Fitting a nanobody to the helical face of an HMA domain

The HMA domain-containing protein of Methylobacterium presents a site with little to grip. Two neighbouring helices expose mostly small side chains, including alanine, serine and threonine, beside a glycine and a leucine. Arginines and a glutamate add charge. A binder has to cover the nonpolar surface closely while leaving charged groups and exposed backbone either paired or open to water.

Target sequence: MRSSGLRVATIPVEGMACLSCAASIKRAVKTIEGVSDAEVDLVRRSLRVSYPPGRTLLLDRVTTAIDGLGYKAGTPVIAP

Starting nanobody: EVQLVESGGGLVQAGGSLRLSCVASGINLGNGFLAWYRQPPGNERDWVATIVEDMTLYADSVKGRFTVSRDNAKNTLYLQMNSLEPEDTATYYCWDLNYNIWGQGTLVTVSS

Structure prediction before any mutation:
């Protein structure tokens, strides 16, 4: 079996306008079981999440977490 | 069996205070992502406050009035609500993200 790399998804985040907002989102999302890495792009107002393959419900957890931080998550775009 | 049980709701006059508790069983709350939501009568459930690790966040409508905290020794999440307003009237729910479970809710009624 070939080793596979992490999957990457980009999630738009509405309401994210500052470095402290970005830090809060990054920190909270990293606590979610299954998230390998999270990075925020303030210019594009998006969150990039890295996660193992086969975690079909993980992105739903991430978007729900963004809502639970008081922001609004857009539709995740999964990298090829 | 995993469950969350809220308590501490009741009738209170405007300007008053209440402290809600959410006791977890079957899981440890730990430093996980925990939140309070509320559902006003006849309305949708709204986000109130979140605690994850040592970070706390609040909806604008409750900032400066509400404080979320947890006591890991008692496996309990708290919401201290001060300067209550009639608009705070709602059923309050606690929520654990990783288990995706909700409590059954505790009713808070704030009279003018």
């Amino acid at each position: 079996m070939r080793s596979s790399g992490l999957r990457v998804a980009t999630i738009p985040v509405e309401g994210m306008a500052c470095l402290s907002c970005a830090a809060s989102i990054k920190r909270a999302v990293k606590t979610i079981e299954g998230v390998s890495d999270a990075e925020v792009d303030l210019v594009r107002r998006s969150l990039r999440v890295s996660y193992p393959p086969g975690r079909t419900l993980l992105l739903d957890r991430v978007t729900t977490a963004i809502d639970g931080l008081g922001y609004k998550a857009g539709t995740p775009v999964i990298a090829p | 069996e995993v469950q969350l049980v809220e308590s501490g709701g009741g009738l209170v006059q405007a300007g008053g205070s209440l402290r809600l508790s959410c006791v977890a069983s079957g899981i440890n709350l730990g430093n996980g992502f925990l939140a309070w939501y509320r559902q006003p009568p006849g309305n949708e459930r709204d986000w109130v406050a979140t605690i994850v690790e040592d970070m706390t966040l609040y909806a604008d409508s409750v900032k400066g009035r509400f404080t979320v905290s947890r006591d890991n020794a008692k496996n309990t999440l708290y919401l201290q609500m001060n300067s209550l307003e009639p608009e705070d009237t709602a059923t309050y729910y606690c929520w654990d993200l990783n288990y995706n479970i909700w409590g059954q809710g505790t009713l808070v009624t704030v009279s003018s």

All structures and changes in binding described here are computed, not measured. Residues are numbered sequentially along each chain, without an antibody numbering scheme.

In the starting model, the binder's Phe33 in CDR1 lies against target Ala28, Ala65, Gly68 and Leu69. Binder Trp47 and Thr50 hydrogen-bond to the backbone of target Gly68. In CDR2, Glu53 and Asp54 form salt bridges with target Arg27, while Leu97 in CDR3 sits among target Ile32, Arg61, Thr64 and Ala65. Each step applies one or more replacements to the best design so far and is judged against it.

Step 1. Given E53G + N100S, predicted binding to the target drops. Glu53 in CDR2 normally pairs with target Arg27 and rests against Thr31, whereas Asn100 in CDR3 only grazes target Arg61. The variant has no reliable modelled pose. Losing the salt bridge is a possible cause, but the two replacements cannot be separated. The starting design stays.

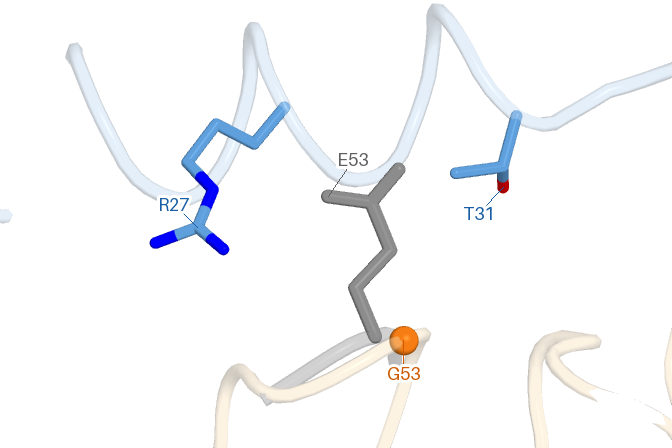
E53G beside target Arg27 and Thr31, with the old side chain in gray, the new residue in orange and the target's residues in blue. Each close-up shows one of several predicted models, with close polar atoms joined by dashes; only those that persist from model to model count as bonds in the text.

Step 2. In the N98R variant, recognition of the target is predicted to be poorer. Asn98 in CDR3 hydrogen-bonds to the backbone of target Glu33. The longer, charged arginine may be unable to reproduce that bond in this setting, though its placement is too uncertain to tell. The starting design is again retained.

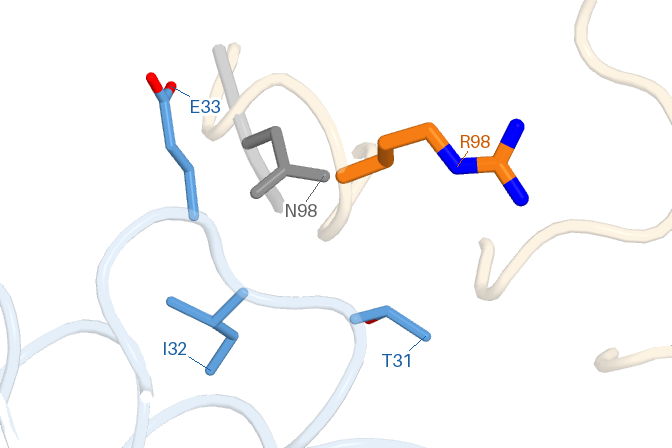
N98R with target Thr31, Ile32 and Glu33.

Step 3. V52F + N98R gives a better predicted binder. In CDR2, Val52 touches target Ala28 and Thr31, while Phe52 covers Ala28 and Arg27. Binder residue 98 trades its bond to target Glu33 for one from its own backbone to Arg61. Framework Tyr37 gains a hydrogen bond to the backbone of target Thr64, although binder Asp54 loses its salt bridge. Since N98R alone is unfavorable, the comparison points to Phe52, whose broad ring probably fills space above the small alanine. Both replacements are carried forward.

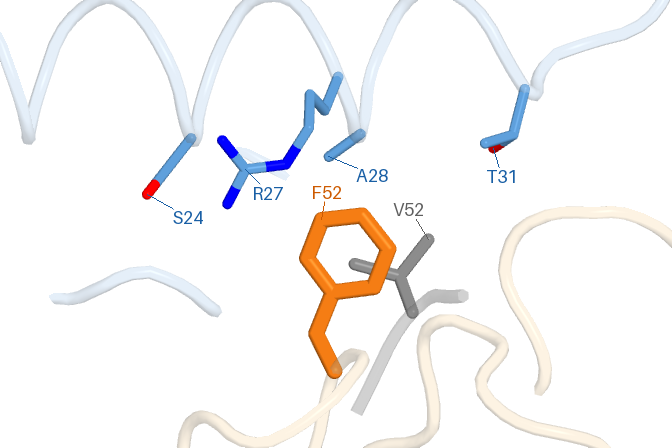
V52F with target Ser24, Arg27, Ala28 and Thr31.

Step 4. With F52N + R98H in place, the nanobody is expected to bind less well. A small polar amide replaces the ring lying on target Arg27 and Ala28, and histidine replaces the CDR3 arginine whose backbone bonds to target Arg61. No dependable pose emerges. Reduced nonpolar cover would agree with step 3, but the histidine may also contribute. Neither is kept.

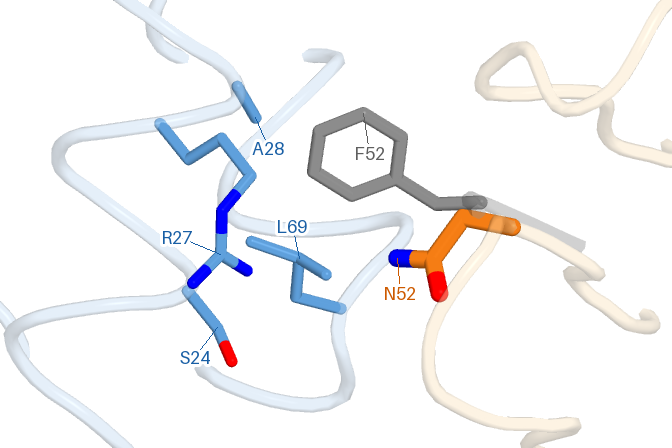
F52N with target Ser24, Arg27, Ala28 and Leu69.

Step 5. With F33L, modelled binding suffers. The CDR1 phenylalanine spans target Ala28, Ala65, Gly68 and Leu69, but leucine reaches only Leu69. Binder Tyr37 also loses its hydrogen bonds to target Thr64 and Asp67. Both side chains are hydrophobic, so the likely difference is shape: a flat ring can bridge two helices where a smaller, branched group falls short. Phe33 stays.

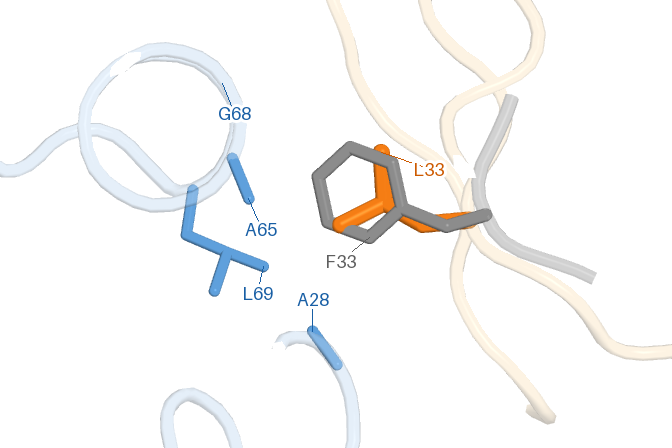
F33L with target Ala28, Ala65, Gly68 and Leu69.

Step 6. Computed binding, given F52V + E53K, drops steeply. These CDR2 replacements remove the ring on target Arg27 and Ala28 and put a positive charge where glutamate pairs with Arg27. The variant cannot be placed with confidence. Lost packing and charge repulsion are both reasonable explanations, in unknown proportion, and the pair is discarded.

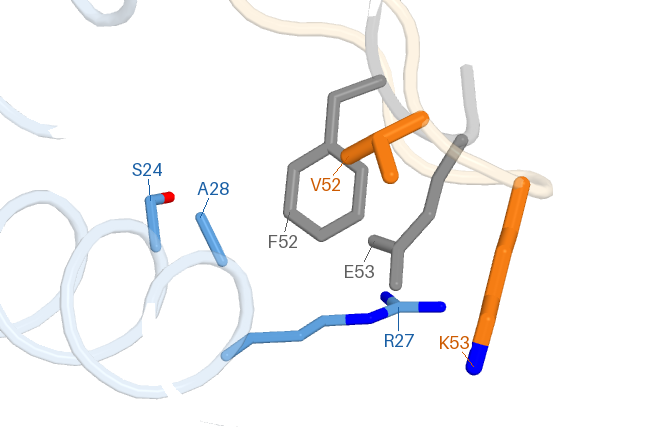
F52V + E53K with target Ser24, Arg27 and Ala28.

Step 7. In the E53G + T56L variant, predicted recognition is better. Glycine gives up the packing and salt bridge with target Arg27, and CDR2 position 56 makes no consistent contact as either threonine or leucine. Binder Tyr37 gains a hydrogen bond to the backbone of target Gly68. Contacts at the replaced positions do not explain the gain, but the salt bridge is evidently dispensable in this background, so its loss is a doubtful explanation for step 1. Both replacements are adopted.

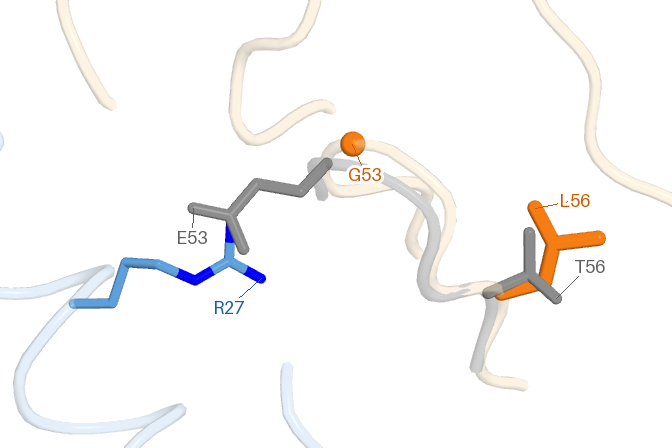
E53G + T56L with target Arg27.

Step 8. L97I + R98Y gives a worse predicted binder. In CDR3, Leu97 touches target Ala28, Ile32, Arg61 and Ala65, whereas Ile97 lies along just one helix, on Thr64, Ala65 and Gly68. Tyr98 settles against target Thr31, which the arginine only brushes. Binder Tyr37 exchanges its bonds to the backbone of target Thr64 and Gly68 for one to Asp67. Isoleucine branches closer to the main chain and may fit less well between the helices, though its effect is not isolated. The pair is dropped.

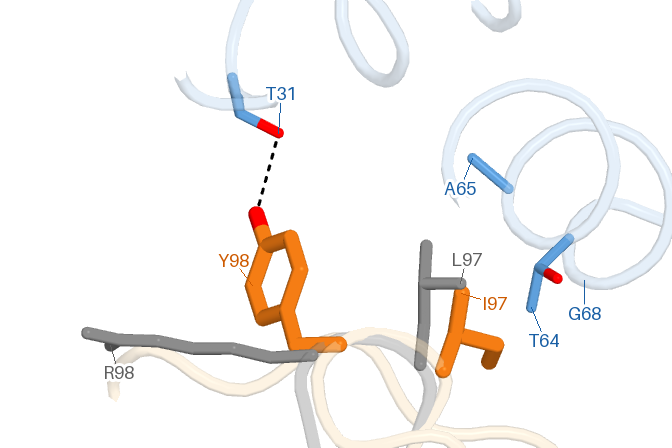
L97I + R98Y with target Thr31, Thr64, Ala65 and Gly68, the old binder laid onto the new pose.

Step 9. With L97Y in place, the nanobody is expected to bind better. Tyr97 gives up leucine's contacts with target Ala28 and Ile32, but lies against Arg61, Thr64 and Ala65 and hydrogen-bonds to the Arg61 backbone. Elsewhere, binder Asp54 regains its salt bridge with target Arg27, while binder Tyr37 releases target Thr64. Tyrosine probably suits this patch by combining a flat packing surface with hydrogen bonding. This becomes the best design so far.

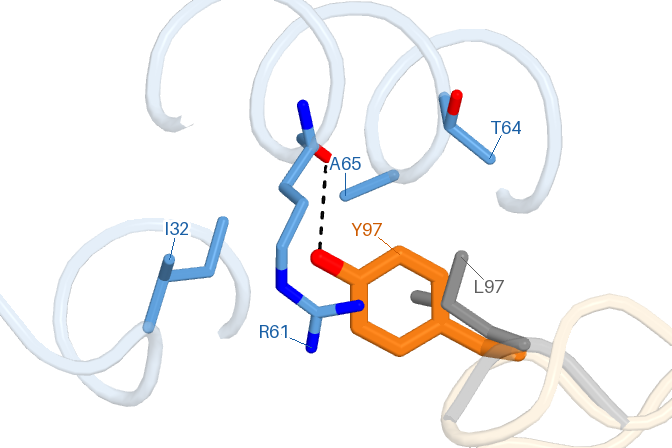
L97Y with target Ile32, Arg61, Thr64 and Ala65, the old binder laid onto the new pose.

Step 10. With F33L + Y97W, predicted binding suffers. Trp97 keeps the tyrosine's partners, adds target Ala28 and Ile32, and makes further hydrogen bonds to Arg61 and Thr64. Meanwhile Leu33 loses the contact with target Ala65, and the salt bridge of binder Asp54 disappears. More contacts at one position need not improve the whole interface. Because F33L is unfavorable alone, the merit of tryptophan remains open. Neither replacement is kept.

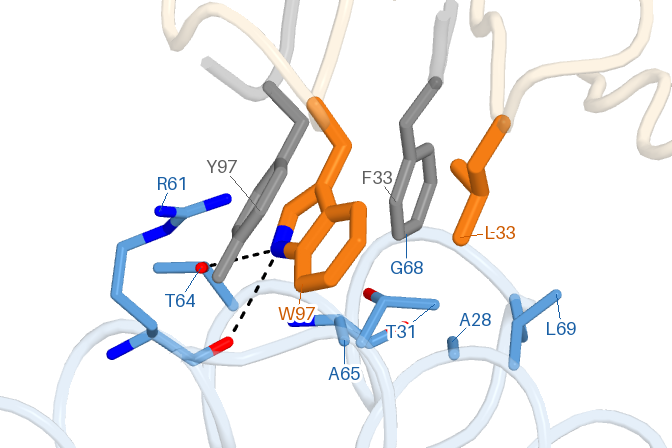
F33L + Y97W with target residues including Ala28, Arg61, Thr64, Ala65 and Leu69.

Step 11. Given F33Q + D54Q, modelled binding falls sharply. One glutamine replaces the CDR1 ring on target Ala65, Gly68 and Leu69, and the other removes the CDR2 charge paired with target Arg27. There is no trustworthy pose to inspect, but a flexible polar side chain is probably poor cover for that nonpolar patch. The step 9 design stands.

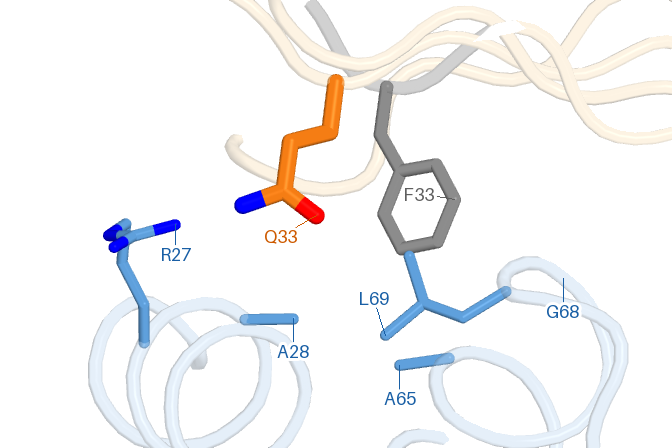
F33Q with target Arg27, Ala28, Ala65, Gly68 and Leu69.

Step 12. In the L57M + R98W variant, computed recognition is much poorer. Leu57 in CDR2 rests on target Leu69, whereas methionine reaches Tyr71 instead. In CDR3, Trp98 meets target Thr31 in place of arginine's glancing contact with Arg61. Breaking the leucine pair may be costly, as may the bulky tryptophan, but these modest contact changes do not account for so large a loss. Both are rejected.

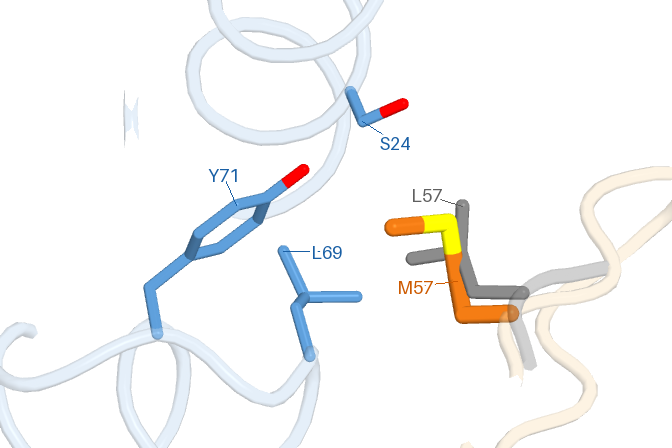
L57M with target Ser24, Leu69 and Tyr71.

Step 13. L57V gives a worse predicted binder. Valine still touches target Leu69, so the contact partners alone do not explain the result. Being one carbon shorter, it may pack less snugly. Together with step 12, this suggests that leucine's particular length and branching matter here. Leu57 is retained.

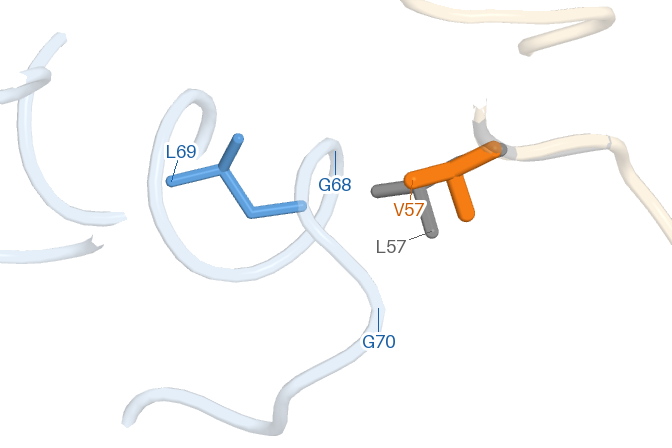
L57V with target Gly68, Leu69 and Gly70, the old binder laid onto the new pose.

Step 14. With F33Y + L57Y in place, the nanobody is expected to bind far worse. Both original residues touch target Leu69, and Phe33 also covers target Ala65 and Gly68. The variant finds no well-defined position. Two tyrosines may crowd this region or bury hydroxyls without partners, and either could be responsible. Neither is carried forward.

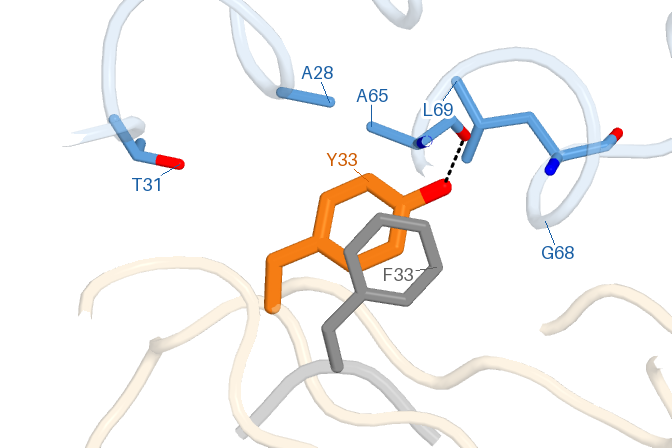
F33Y with target Ala28, Thr31, Ala65, Gly68 and Leu69.

Step 15. With Y97L + R98N, predicted binding suffers heavily. CDR3 returns to its starting sequence. Leu97 touches target Ile32, Arg61 and Ala65 but lacks tyrosine's bond to the Arg61 backbone, and Asn98 merely skims target Thr31 and Arg61. Binder Asp54 again loses its salt bridge. The result agrees with the preference for tyrosine in step 9, although position 98 may add to the loss. Tyr97 and Arg98 stay.

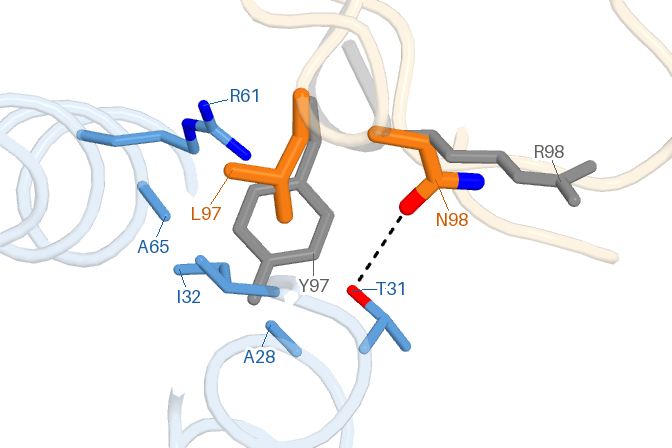
Y97L + R98N with target Ala28, Thr31, Ile32, Arg61 and Ala65, the old binder laid onto the new pose.

Step 16. Computed binding, given F52Y + M55H, drops markedly. In CDR2, Phe52 lies on target Ala28 and Thr31, and Met55 on target Ser24. Both replacements add polar atoms, which are costly to remove from water unless they find partners. That explanation is tentative because the variant's pose is unresolved. The step 9 design is kept.

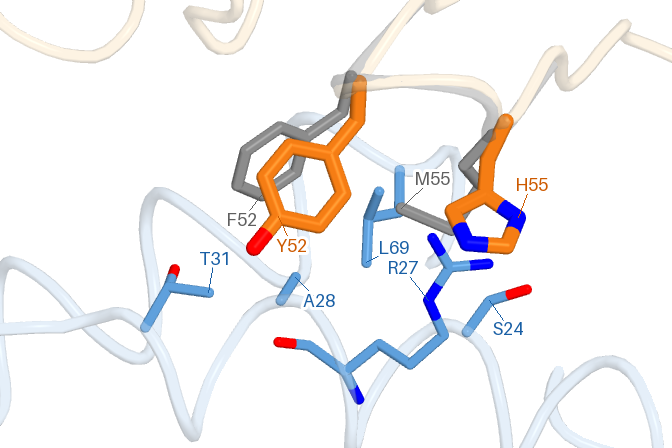
F52Y + M55H with target Ser24, Arg27, Ala28, Thr31 and Leu69, the variant laid onto the earlier design's pose.

Step 17. In the T50F variant, predicted recognition is far poorer. Thr50 in CDR2 hydrogen-bonds to the backbone of target Gly68, where the absence of a side chain allows close approach. Phenylalanine has no hydroxyl and needs much more room. No credible pose is obtained, but the ring probably both removes the bond and obstructs the approach. Thr50 stays.

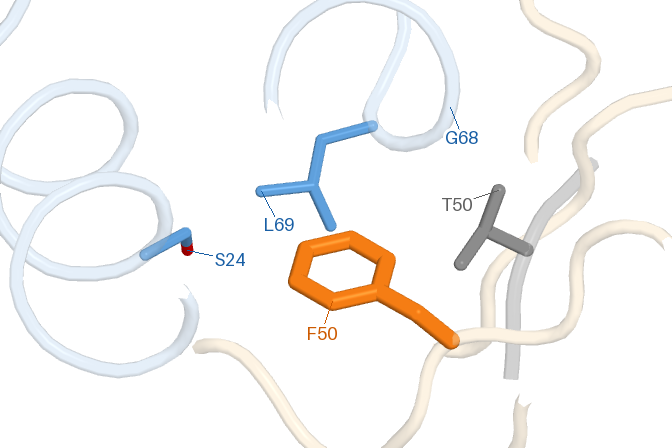
T50F with target Ser24, Gly68 and Leu69.

Step 18. G53E + W95F gives a better predicted binder. Glu53 restores the packing and salt bridge with target Arg27. In CDR3, Trp95 touches target Thr64 and Gly68, whereas Phe95 makes no lasting contact. The pose shifts: binder Phe33, Phe52 and Arg98 gain contacts with target Ala28, Arg27 and Thr31 respectively, while framework Trp47 loses its bond to target Gly68 and its contact with Leu69. The charge pair may help, or the smaller ring may let the nanobody reseat, and this step cannot distinguish them. Both are kept.

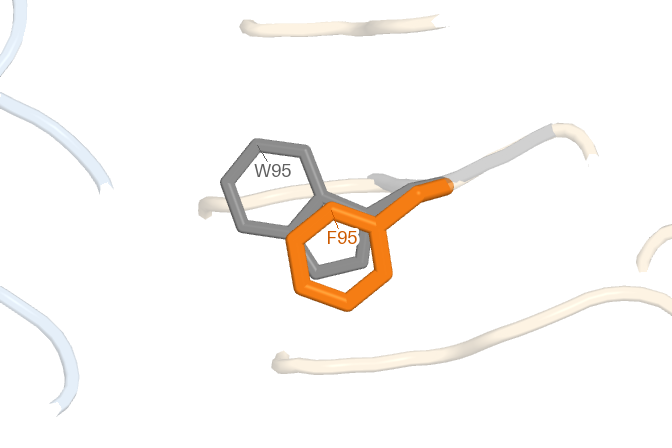
W95F with the old binder laid onto the new pose and no target residue near enough to be drawn.

The design from step 18 is the best overall and is predicted to bind far better than the start, with a confidently modelled interface. Its net replacements are V52F + T56L + W95F + L97Y + N98R.

Final nanobody: EVQLVESGGGLVQAGGSLRLSCVASGINLGNGFLAWYRQPPGNERDWVATIFEDMLLYADSVKGRFTVSRDNAKNTLYLQMNSLEPEDTATYYCFDYRYNIWGQGTLVTVSS

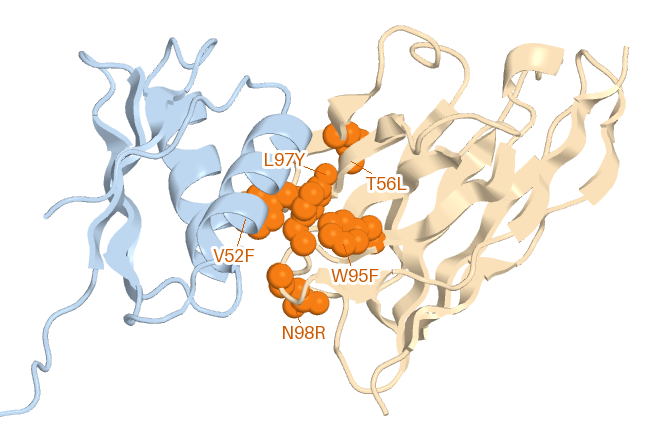
The whole final complex, with the target in pale blue, the binder in pale orange and side chains that differ from the start as orange spheres.

For this target, the predictions favor flat aromatic side chains over the small residues of the helices. Binder Phe33 bridges target Ala28, Ala65 and Leu69, Phe52 covers target Arg27, Ala28 and Thr31, and Tyr97 lies on target Thr64 and Ala65. They also favor the small, hydrogen-bonding Thr50 at the backbone of target Gly68, and Leu57 against target Leu69. Each of these five choices is supported by a comparison differing at that position alone.

The surrounding preferences are less certain. Binder Glu53 complements target Arg27, though glycine serves in some backgrounds, and Met55 rests on target Ser24. Arg98 touches target Thr31 and bonds backbone to backbone with Glu33, yet is unfavorable as a lone change to the start. Binder Tyr99 and Asn100 meet target Glu33 and Arg61 respectively. The predictions disfavor bulk at binder position 50 and smaller side chains at 33, 52 or 57. On the weaker evidence of paired replacements, they also disfavor added polarity at those three positions and a positive charge facing target Arg27.